# Reading a nanobody interface on a DUF2384 protein

The surface this nanobody covers is mostly helical, a mixture of charged, polar and hydrophobic side chains with a few loop residues at its edges. It belongs to a DUF2384 domain-containing protein from Rheinheimera, and the sequence shown may be just one domain.

Target: MTKQVKNKTSEAELRNYKAVQFAASNLFDGDMAATHKWLNEPVYGLGDKAPVNMLSSETETQQVLDLIGRLEHGVFS

Starting nanobody: QVQLQESGGGLVQPGGSLRLSCAASGSVSKIIYMGWYRQPPGKQREWVATITNSDRIFYADSVKGRFAISRDNAKNTVYLQMNDLKPEDTAVYYCNAETLISESWGQGTQVTVSS

This is the structural model for those sequences.
């Protein structure tokens, strides 16, 4: 039944990258260097994974977006 | 605003190569993505390749291994090297650029792969 979801590597991954890039850019007030650094380095709230390594999965992408939302509102969990 | 100008399209035989260029002008320092889309005859526009301002590169499955996107930051120009061209690659190719707040498109350049 639910074997392999149709391959959604490059196109879906790009879509996820864009969503996270825009959310992180907003978190850093448009600072592209800070956004780039955050996306590519391990993040404590993500189990020390870099956000760019979490973008092939809808579930992991949502975890990144949820963390960004918590950071914007000062919620630490 | 960002303005985009494509060039390099033309007629080529199957198996041939062609290199597209897209020169960006205007607010180029704000660009975070540049890429290529194409519209085959009678079909909807489809994504081909994207390069980010961090040099991360994404390709559609149909062109992976045959097409290569690159960027010359000094010229604010992206290139699409197209190798092993096939008739199904025939399309109008559009350059695209995105900032955090806007999206810009070129006018398109025709690529025709025919014997």
């Amino acid at each position: 039944m639910t074997k392999q979801v149709k391959n959604k590597t490059s196109e879906a991954e790009l879509r996820n990258y864009k969503a996270v890039q825009f959310a992180a850019s907003n978190l850093f007030d448009g600072d592209m260097a800070a956004t780039h650094k955050w996306l590519n380095e391990p993040v404590y709230g993500l189990g020390d994974k870099a956000p760019v390594n979490m973008l092939s999965s809808e579930t992991e992408t949502q975890q990144v977006l949820d963390l960004i939302g918590r950071l914007e509102h000062g919620v630490f969990s | 605003q960002v303005q985009l100008q494509e060039s390099g399209g033309g007629l080529v035989q199957p198996g041939g190569s062609l290199r597209l260029s897209c020169a960006a002008s205007g607010s180029v320092s704000k660009i975070i993505y540049m890429g290529w889309y194409r519209q085959p005859p009678g079909k909807q526009r489809e994504w081909v390749a994207t390069i980010t301002n961090s040099d991360r590169i994404f390709y559609a499955d149909s062109v992976k291994g045959r097409f290569a996107i690159s960027r010359d930051n000094a010229k604010n120009t992206v290139y699409l090297q197209m190798n092993d061209l096939k008739p199904e690659d025939t399309a109008v190719y559009y350059c695209n650029a995105e900032t955090l707040i806007s999206e810009s498109w070129g006018q398109g350049t025709q690529v025709t792969v025919s014997s």

Every structure here, and the effect of every replacement, is computed rather than measured. Numbering runs sequentially along each chain and follows no antibody scheme. Each variant is made from the best design so far, the incumbent, and compared with it.

## 1. Y33->R and L100->F

What do Y33->R and L100->F do to predicted affinity? They lower it.

In the incumbent, Y33 in CDR1 rests against target Y17, K18 and Q21, while L100 in CDR3 meets target S25 and G30. The variant has no reliable placement. Arginine may be repelled by target K18, or phenylalanine may crowd its site. Neither is kept.

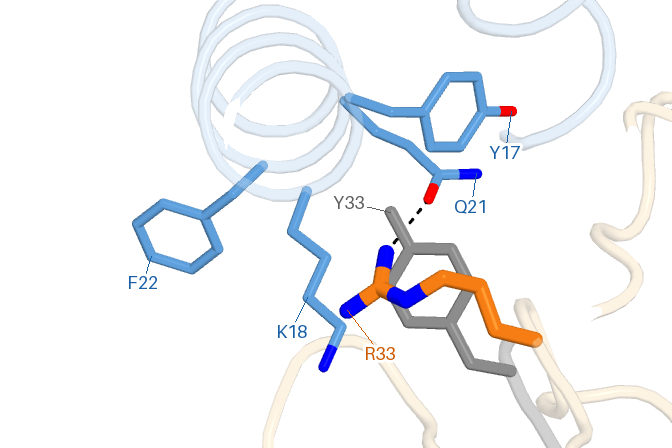
Y33->R beside target Y17, K18, Q21 and F22, with the old side chain gray, the new one orange and target residues blue. Each close-up shows one of several predicted models, with close polar atoms joined by dashes; the description keeps to bonds found in a majority of the models.

## 2. Y33->G, E98->Q and T99->D

Do Y33->G, E98->Q and T99->D weaken or strengthen the modelled association? They weaken it greatly.

No dependable complex emerges, but the chemistry suggests why. Glycine removes the ring at 33, and glutamine cannot reproduce the salt bridge from E98 in CDR3 to target K18. Neighbouring T99 has no stable contact to lose. The incumbent stands.

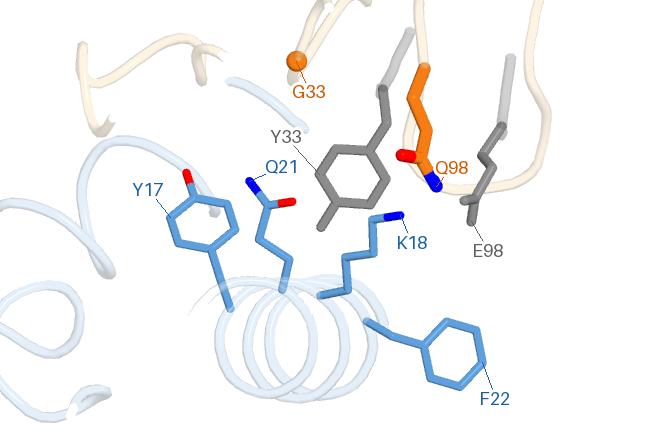
Y33->G and E98->Q with target Y17, K18, Q21 and F22.

## 3. T52->P and F58->I

How is binding expected to fare with T52->P and F58->I? It is likely impaired.

Both positions lie in CDR2. T52 leans on target Y17, and F58 spreads across target E13, L14 and Y17. The variant's position is uncertain. Proline could distort the loop, and branched isoleucine lacks the flat face of a ring. Both are dropped.

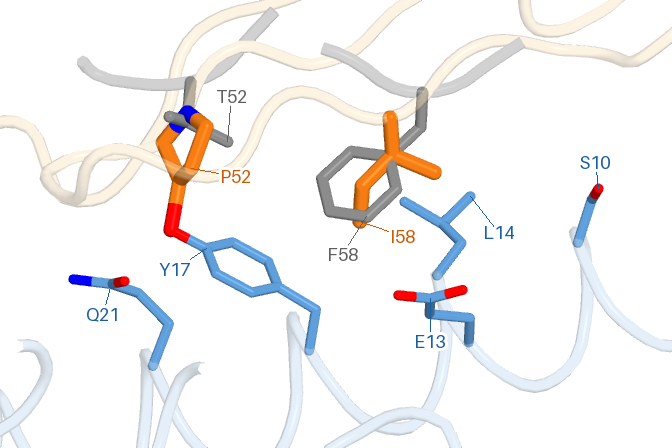
F58->I and T52->P with target S10, E13, L14, Y17 and Q21.

## 4. Y33->N, T52->V and F58->H

Would Y33->N, T52->V and F58->H impair recognition of the target? Yes, predicted recognition suffers badly.

All three original side chains touch target Y17. The variant shrinks one, takes the hydroxyl from another and makes the third more polar. With no trustworthy arrangement to inspect, the loss cannot be assigned to any one of them. The incumbent stays.

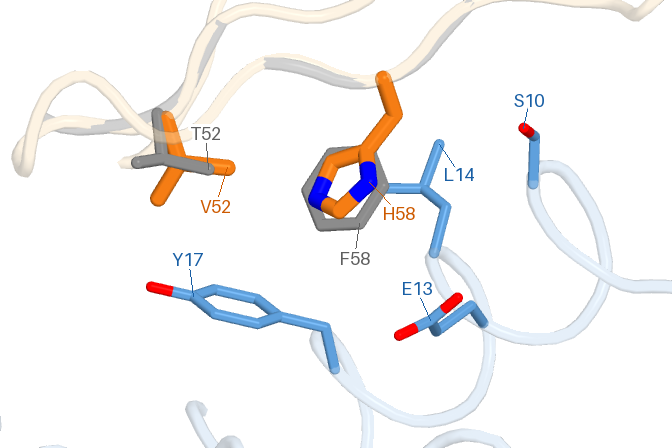
F58->H and T52->V, overlaid on the incumbent's pose, with target S10, E13, L14 and Y17.

## 5. T50->P and F58->E

Is it true that T50->P and F58->E make a weaker binder? True, it is predicted to be much weaker.

T50 in CDR2 shares target L14 with F58, and the variant finds no convincing fit. Proline may disrupt the strand, while glutamate would put a negative charge beside target E13 and hydrophobic L14. Neither goes forward.

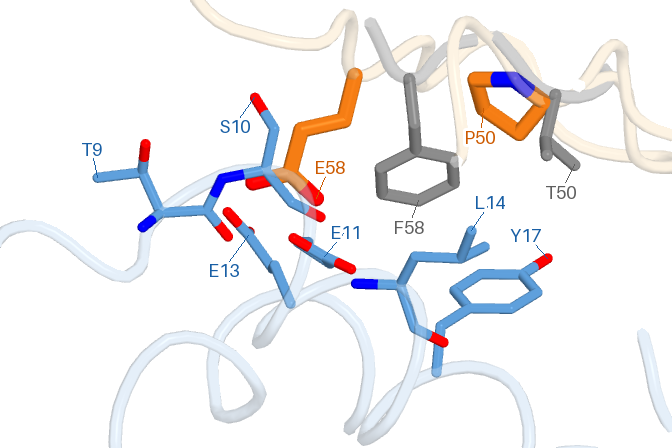
F58->E and T50->P, overlaid on the incumbent's pose, with target T9, S10, E11, E13, L14 and Y17.

## 6. Y33->N

What does Y33->N alone do to predicted affinity? It raises it.

The ring's packing against target Y17, K18 and Q21 gives way to a hydrogen bond from N33 to Q21. Binder I32 also settles against Q21, although binder S54 loses its hydrogen bond to target H36. A compact amide seems to suit this spot better than a bulky ring, so the setback in variant 4 probably involves its other replacements. This becomes the incumbent.

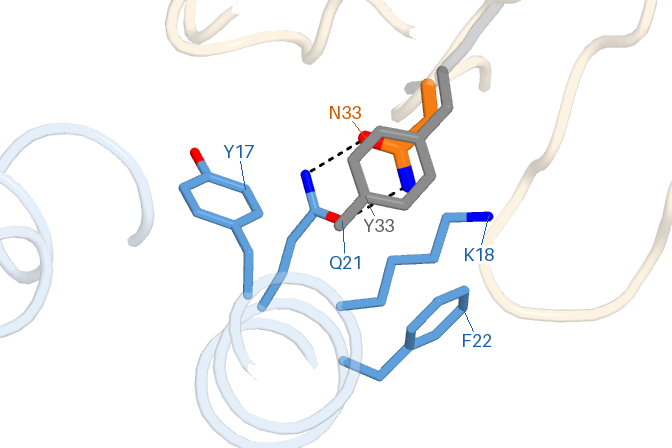
Y33->N with target Y17, K18, Q21 and F22.

## 7. N33->D

Does N33->D weaken or strengthen the modelled association? It weakens it sharply.

The hydrogen bond to target Q21 disappears, and D33 only grazes target K18. Aspartate matches asparagine in size, but its side chain cannot donate a hydrogen bond and its charge is costly to bury. The nearby lysine evidently does not compensate. N33 stays.

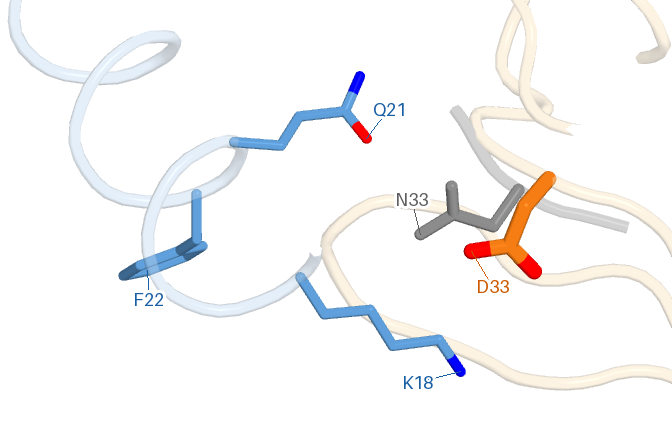
N33->D with target K18, Q21 and F22.

## 8. I32->L, N53->F and Y59->N

What binding outcome is expected from I32->L, N53->F and Y59->N? A large improvement is likely.

In CDR2, N53 hydrogen-bonds to target Q21, whereas F53 lies against target Q21, M32, T35 and H36. Binder L32 keeps the isoleucine's backbone hydrogen bond to Q21 and its packing on target Q21, F22 and M32. N59, also in CDR2, preserves a backbone hydrogen bond to target S10. Binder S54 regains its bond to H36, while it and T52 lose hydrogen bonds to target Y17.

The new ring's broad coverage is a plausible source of the gain, though no variant isolates it. All three replacements enter the incumbent.

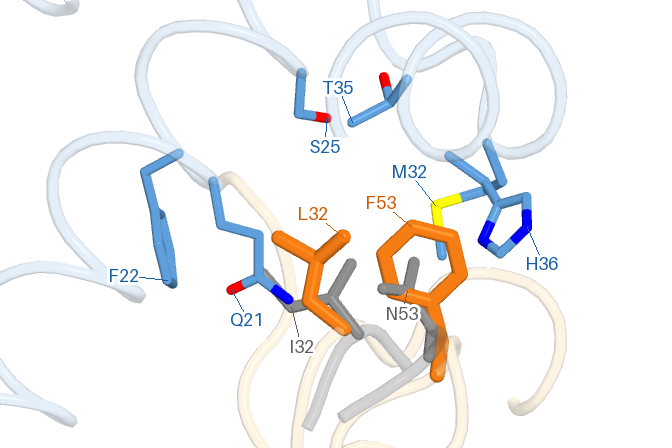
I32->L and N53->F with target Q21, F22, S25, M32, T35 and H36.

## 9. I31->W and F58->Y

Would I31->W and F58->Y impair recognition? Yes, and the predicted loss is large.

I31 in CDR1 scarcely reaches target M32, while W31 packs against target M32, A33 and H36. However, binder L32 loses its backbone bond to target Q21 and its packing on Q21 and M32. Y58 retains target E13 and L14 but lets go of Y17.

New contacts appear, with binder S54 bonding to Y17, and binder R56 forming a salt bridge with E13 and packing on target V52. They apparently cannot make up for the losses, and the incumbent holds.

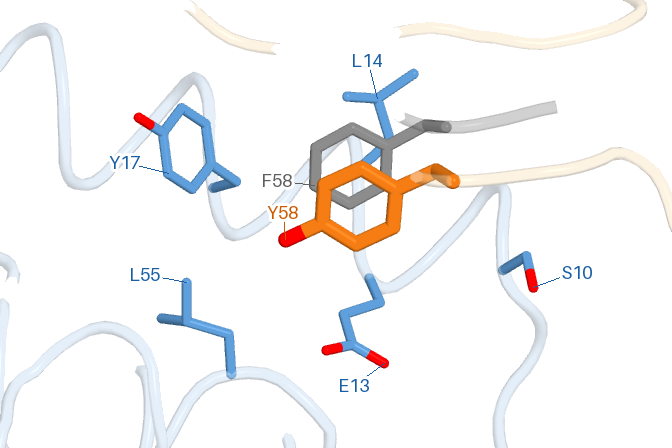
F58->Y with target S10, E13, L14, Y17 and L55.

## 10. V28->T and T52->S

Is it true that V28->T and T52->S make a weaker binder? False, it is predicted to be stronger.

S52 keeps the threonine's packing on target Y17 and adds a hydrogen bond to it, perhaps because losing a methyl frees the hydroxyl to turn. Position 28 in CDR1 makes no lasting contact either way. Nearby binder K30, however, now bonds to the backbone of target G30 and rests on target M32. Either replacement could contribute, and both join the incumbent.

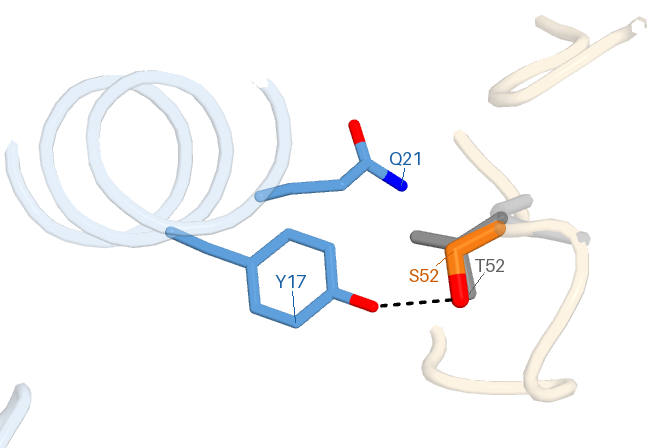
T52->S with target Y17 and Q21.

## 11. S52->T, R56->N and F58->L

What do S52->T, R56->N and F58->L do to predicted affinity? They lower it substantially.

All three CDR2 positions still touch target Y17, but T52 loses serine's hydrogen bond to it, and the shorter N56 loses arginine's bond to the backbone of target V52. L58 meets the same residues as F58, presumably less fully. Binder L32 and L100 slip off target S25, while E98 gains packing on target K18. The lost hydrogen bonds may explain part of the drop. Nothing is kept.

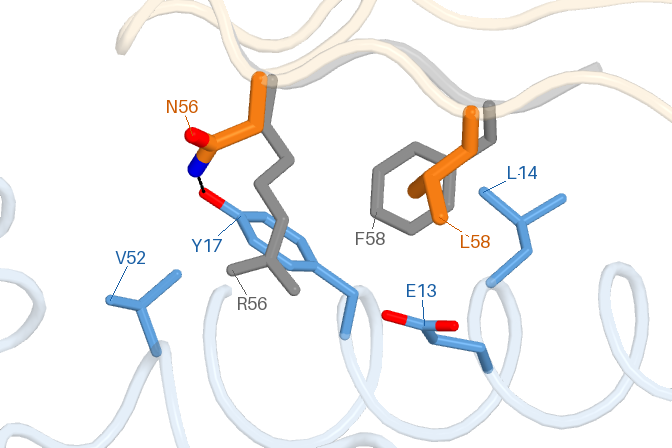
F58->L and R56->N with target E13, L14, Y17 and V52.

## 12. S102->G

Does S102->G weaken or strengthen the modelled association? It does neither to any clear degree.

This CDR3 position has no persistent target contact as serine or glycine, so there is presumably little to gain or lose. The incumbent keeps S102.

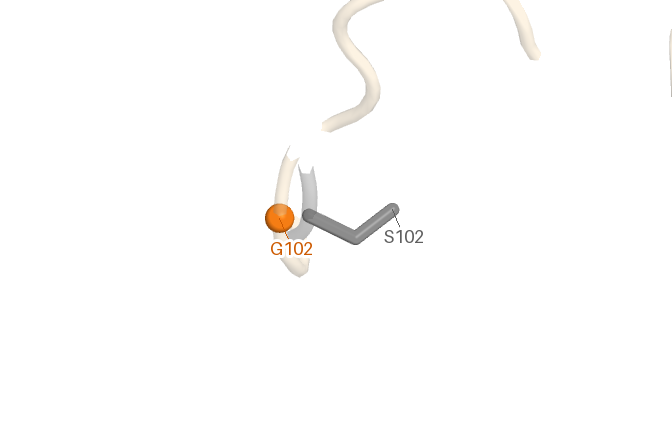
S102->G, with no target residue near enough to draw.

## 13. F58->M and T99->L

How is binding expected to fare with F58->M and T99->L? It is likely much impaired.

M58 still meets target E13, L14 and Y17. T99 just brushes target F22, and L99 has no steady partner. Binder K30 loses its hold on target G30 and M32. These changes only partly explain so large a fall, though flexible methionine may be a poor stand-in for a rigid ring. The incumbent remains.

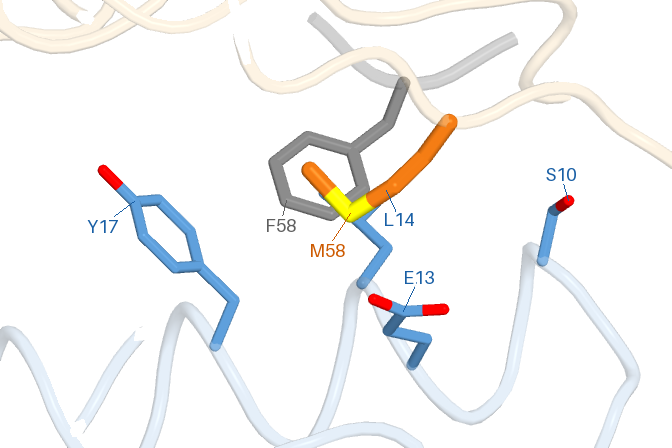
F58->M with target S10, E13, L14 and Y17.

## 14. S52->N and F58->L

Would S52->N and F58->L impair recognition? Yes, severely, according to the prediction.

The variant cannot be placed with confidence. Asparagine may be too large for the spot where serine bonds to target Y17, and leucine again removes the ring on that tyrosine. Both are discarded.

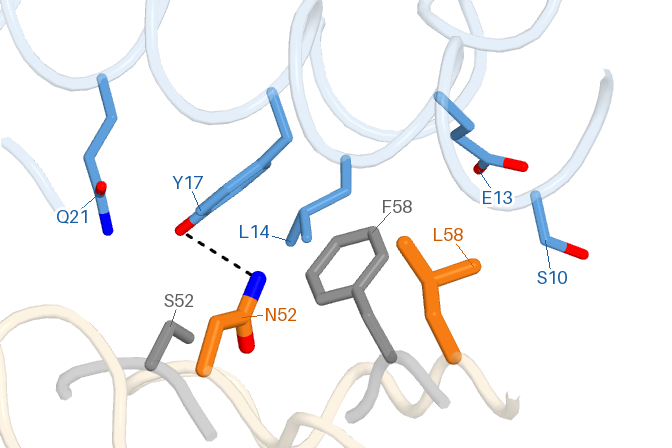
F58->L and S52->N with target S10, E13, L14, Y17 and Q21.

## 15. I31->V, L32->I and S54->P

Is it true that I31->V, L32->I and S54->P make a weaker binder? True, its predicted binding weakens.

V31 loses a faint touch on target M32. Binder I32 keeps target F22 and M32 but gives up S25 and Q21, including the backbone bond. Proline at 54 has no hydroxyl to bond with target H36 and hardly reaches it. Binder K30 releases target G30 and M32, and F53 leaves Q21.

Binder S52, R56 and L100 gain contacts with target Q21, V52 and M32 respectively, apparently too little to compensate. Isoleucine at 32 holds Q21 in an earlier design, so it may not be responsible alone. The incumbent stands.

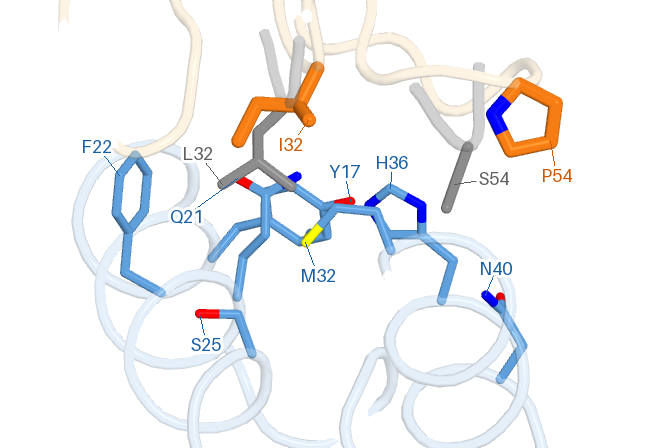
L32->I and S54->P with target Y17, Q21, F22, S25, M32, H36 and N40.

## 16. S54->E, F58->H and E98->W

What do S54->E, F58->H and E98->W do to predicted affinity? They reduce it greatly.

No credible binding geometry emerges. Tryptophan cannot replace the salt bridge from E98 to target K18 and may crowd target F22. Glutamate may be too long to mimic serine's bond to target H36, and histidine offers target L14 a more polar partner. None is adopted.

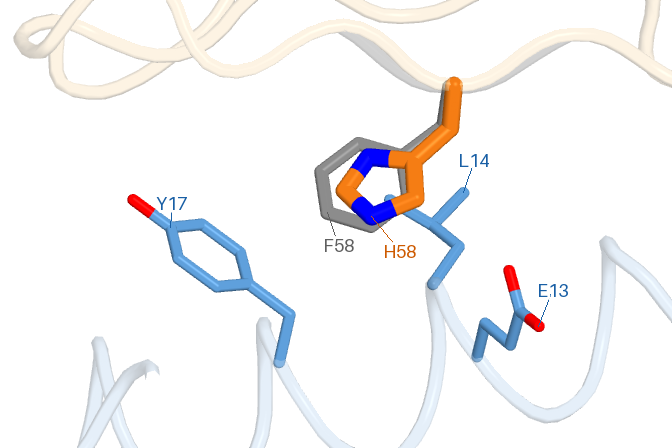
F58->H, overlaid on the incumbent's pose, with target E13, L14 and Y17.

## 17. L32->Y, F58->Y and E98->V

Do L32->Y, F58->Y and E98->V weaken or strengthen the modelled association? They weaken it considerably.

The variant's placement is again unresolved. Tyrosine may overfill leucine's niche among target Q21, F22, S25 and M32. Valine removes the charge facing target K18, and Y58 brings a hydroxyl to a ring already packed against the target. The incumbent is unchanged.

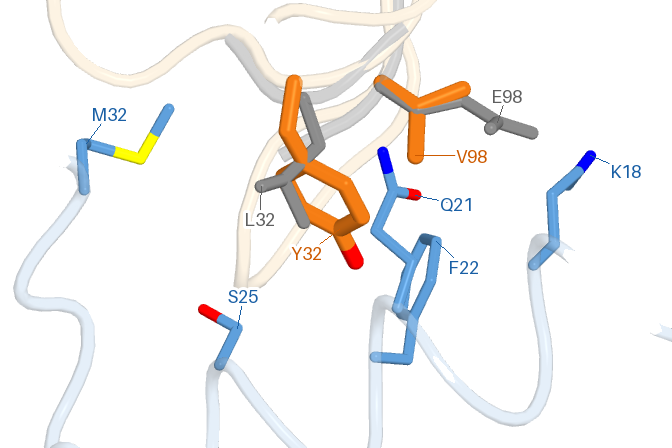
L32->Y and E98->V, overlaid on the incumbent's pose, with target K18, Q21, F22, S25 and M32.

## What the target asks of a binder

The best design is variant 10, carrying V28->T, I32->L, Y33->N, T52->S, N53->F and Y59->N. It is predicted to bind far better than the start, with a confidently modelled interface.

Final nanobody: QVQLQESGGGLVQPGGSLRLSCAASGSTSKILNMGWYRQPPGKQREWVATISFSDRIFNADSVKGRFAISRDNAKNTVYLQMNDLKPEDTAVYYCNAETLISESWGQGTQVTVSS

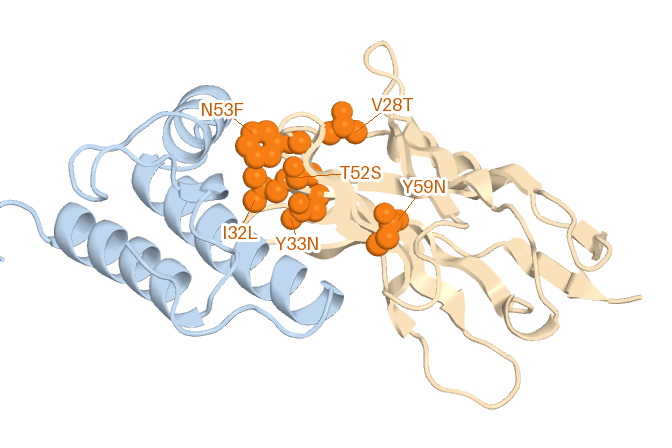
The final complex, with the target pale blue, the binder pale orange and side chains that differ from the start as orange spheres.

Around target Q21, F22 and M32, the predictions favor a neutral amide at binder position 33, flanked by hydrophobic L32 and F53. Only the preference at 33 is isolated by single replacements. Binder K30 and L100 extend this patch to target G30, S25 and N26.

Along target E13, L14 and Y17, they favor phenylalanine at 58 and a small hydroxyl at 52, supported by binder W47, T50 and R56. Every variant that replaces F58 fares worse, though each carries other changes. The favored design also keeps acidic E98 facing target K18 and S54 bonded to target H36, while the binder's N59 backbone and framework D61 and K64 bond to target S10.

The predictions argue against aspartate at 33 and, less directly, against prolines in CDR2, bulky aromatics at 31 or 32, and giving up either the ring at 58 or the charge at 98.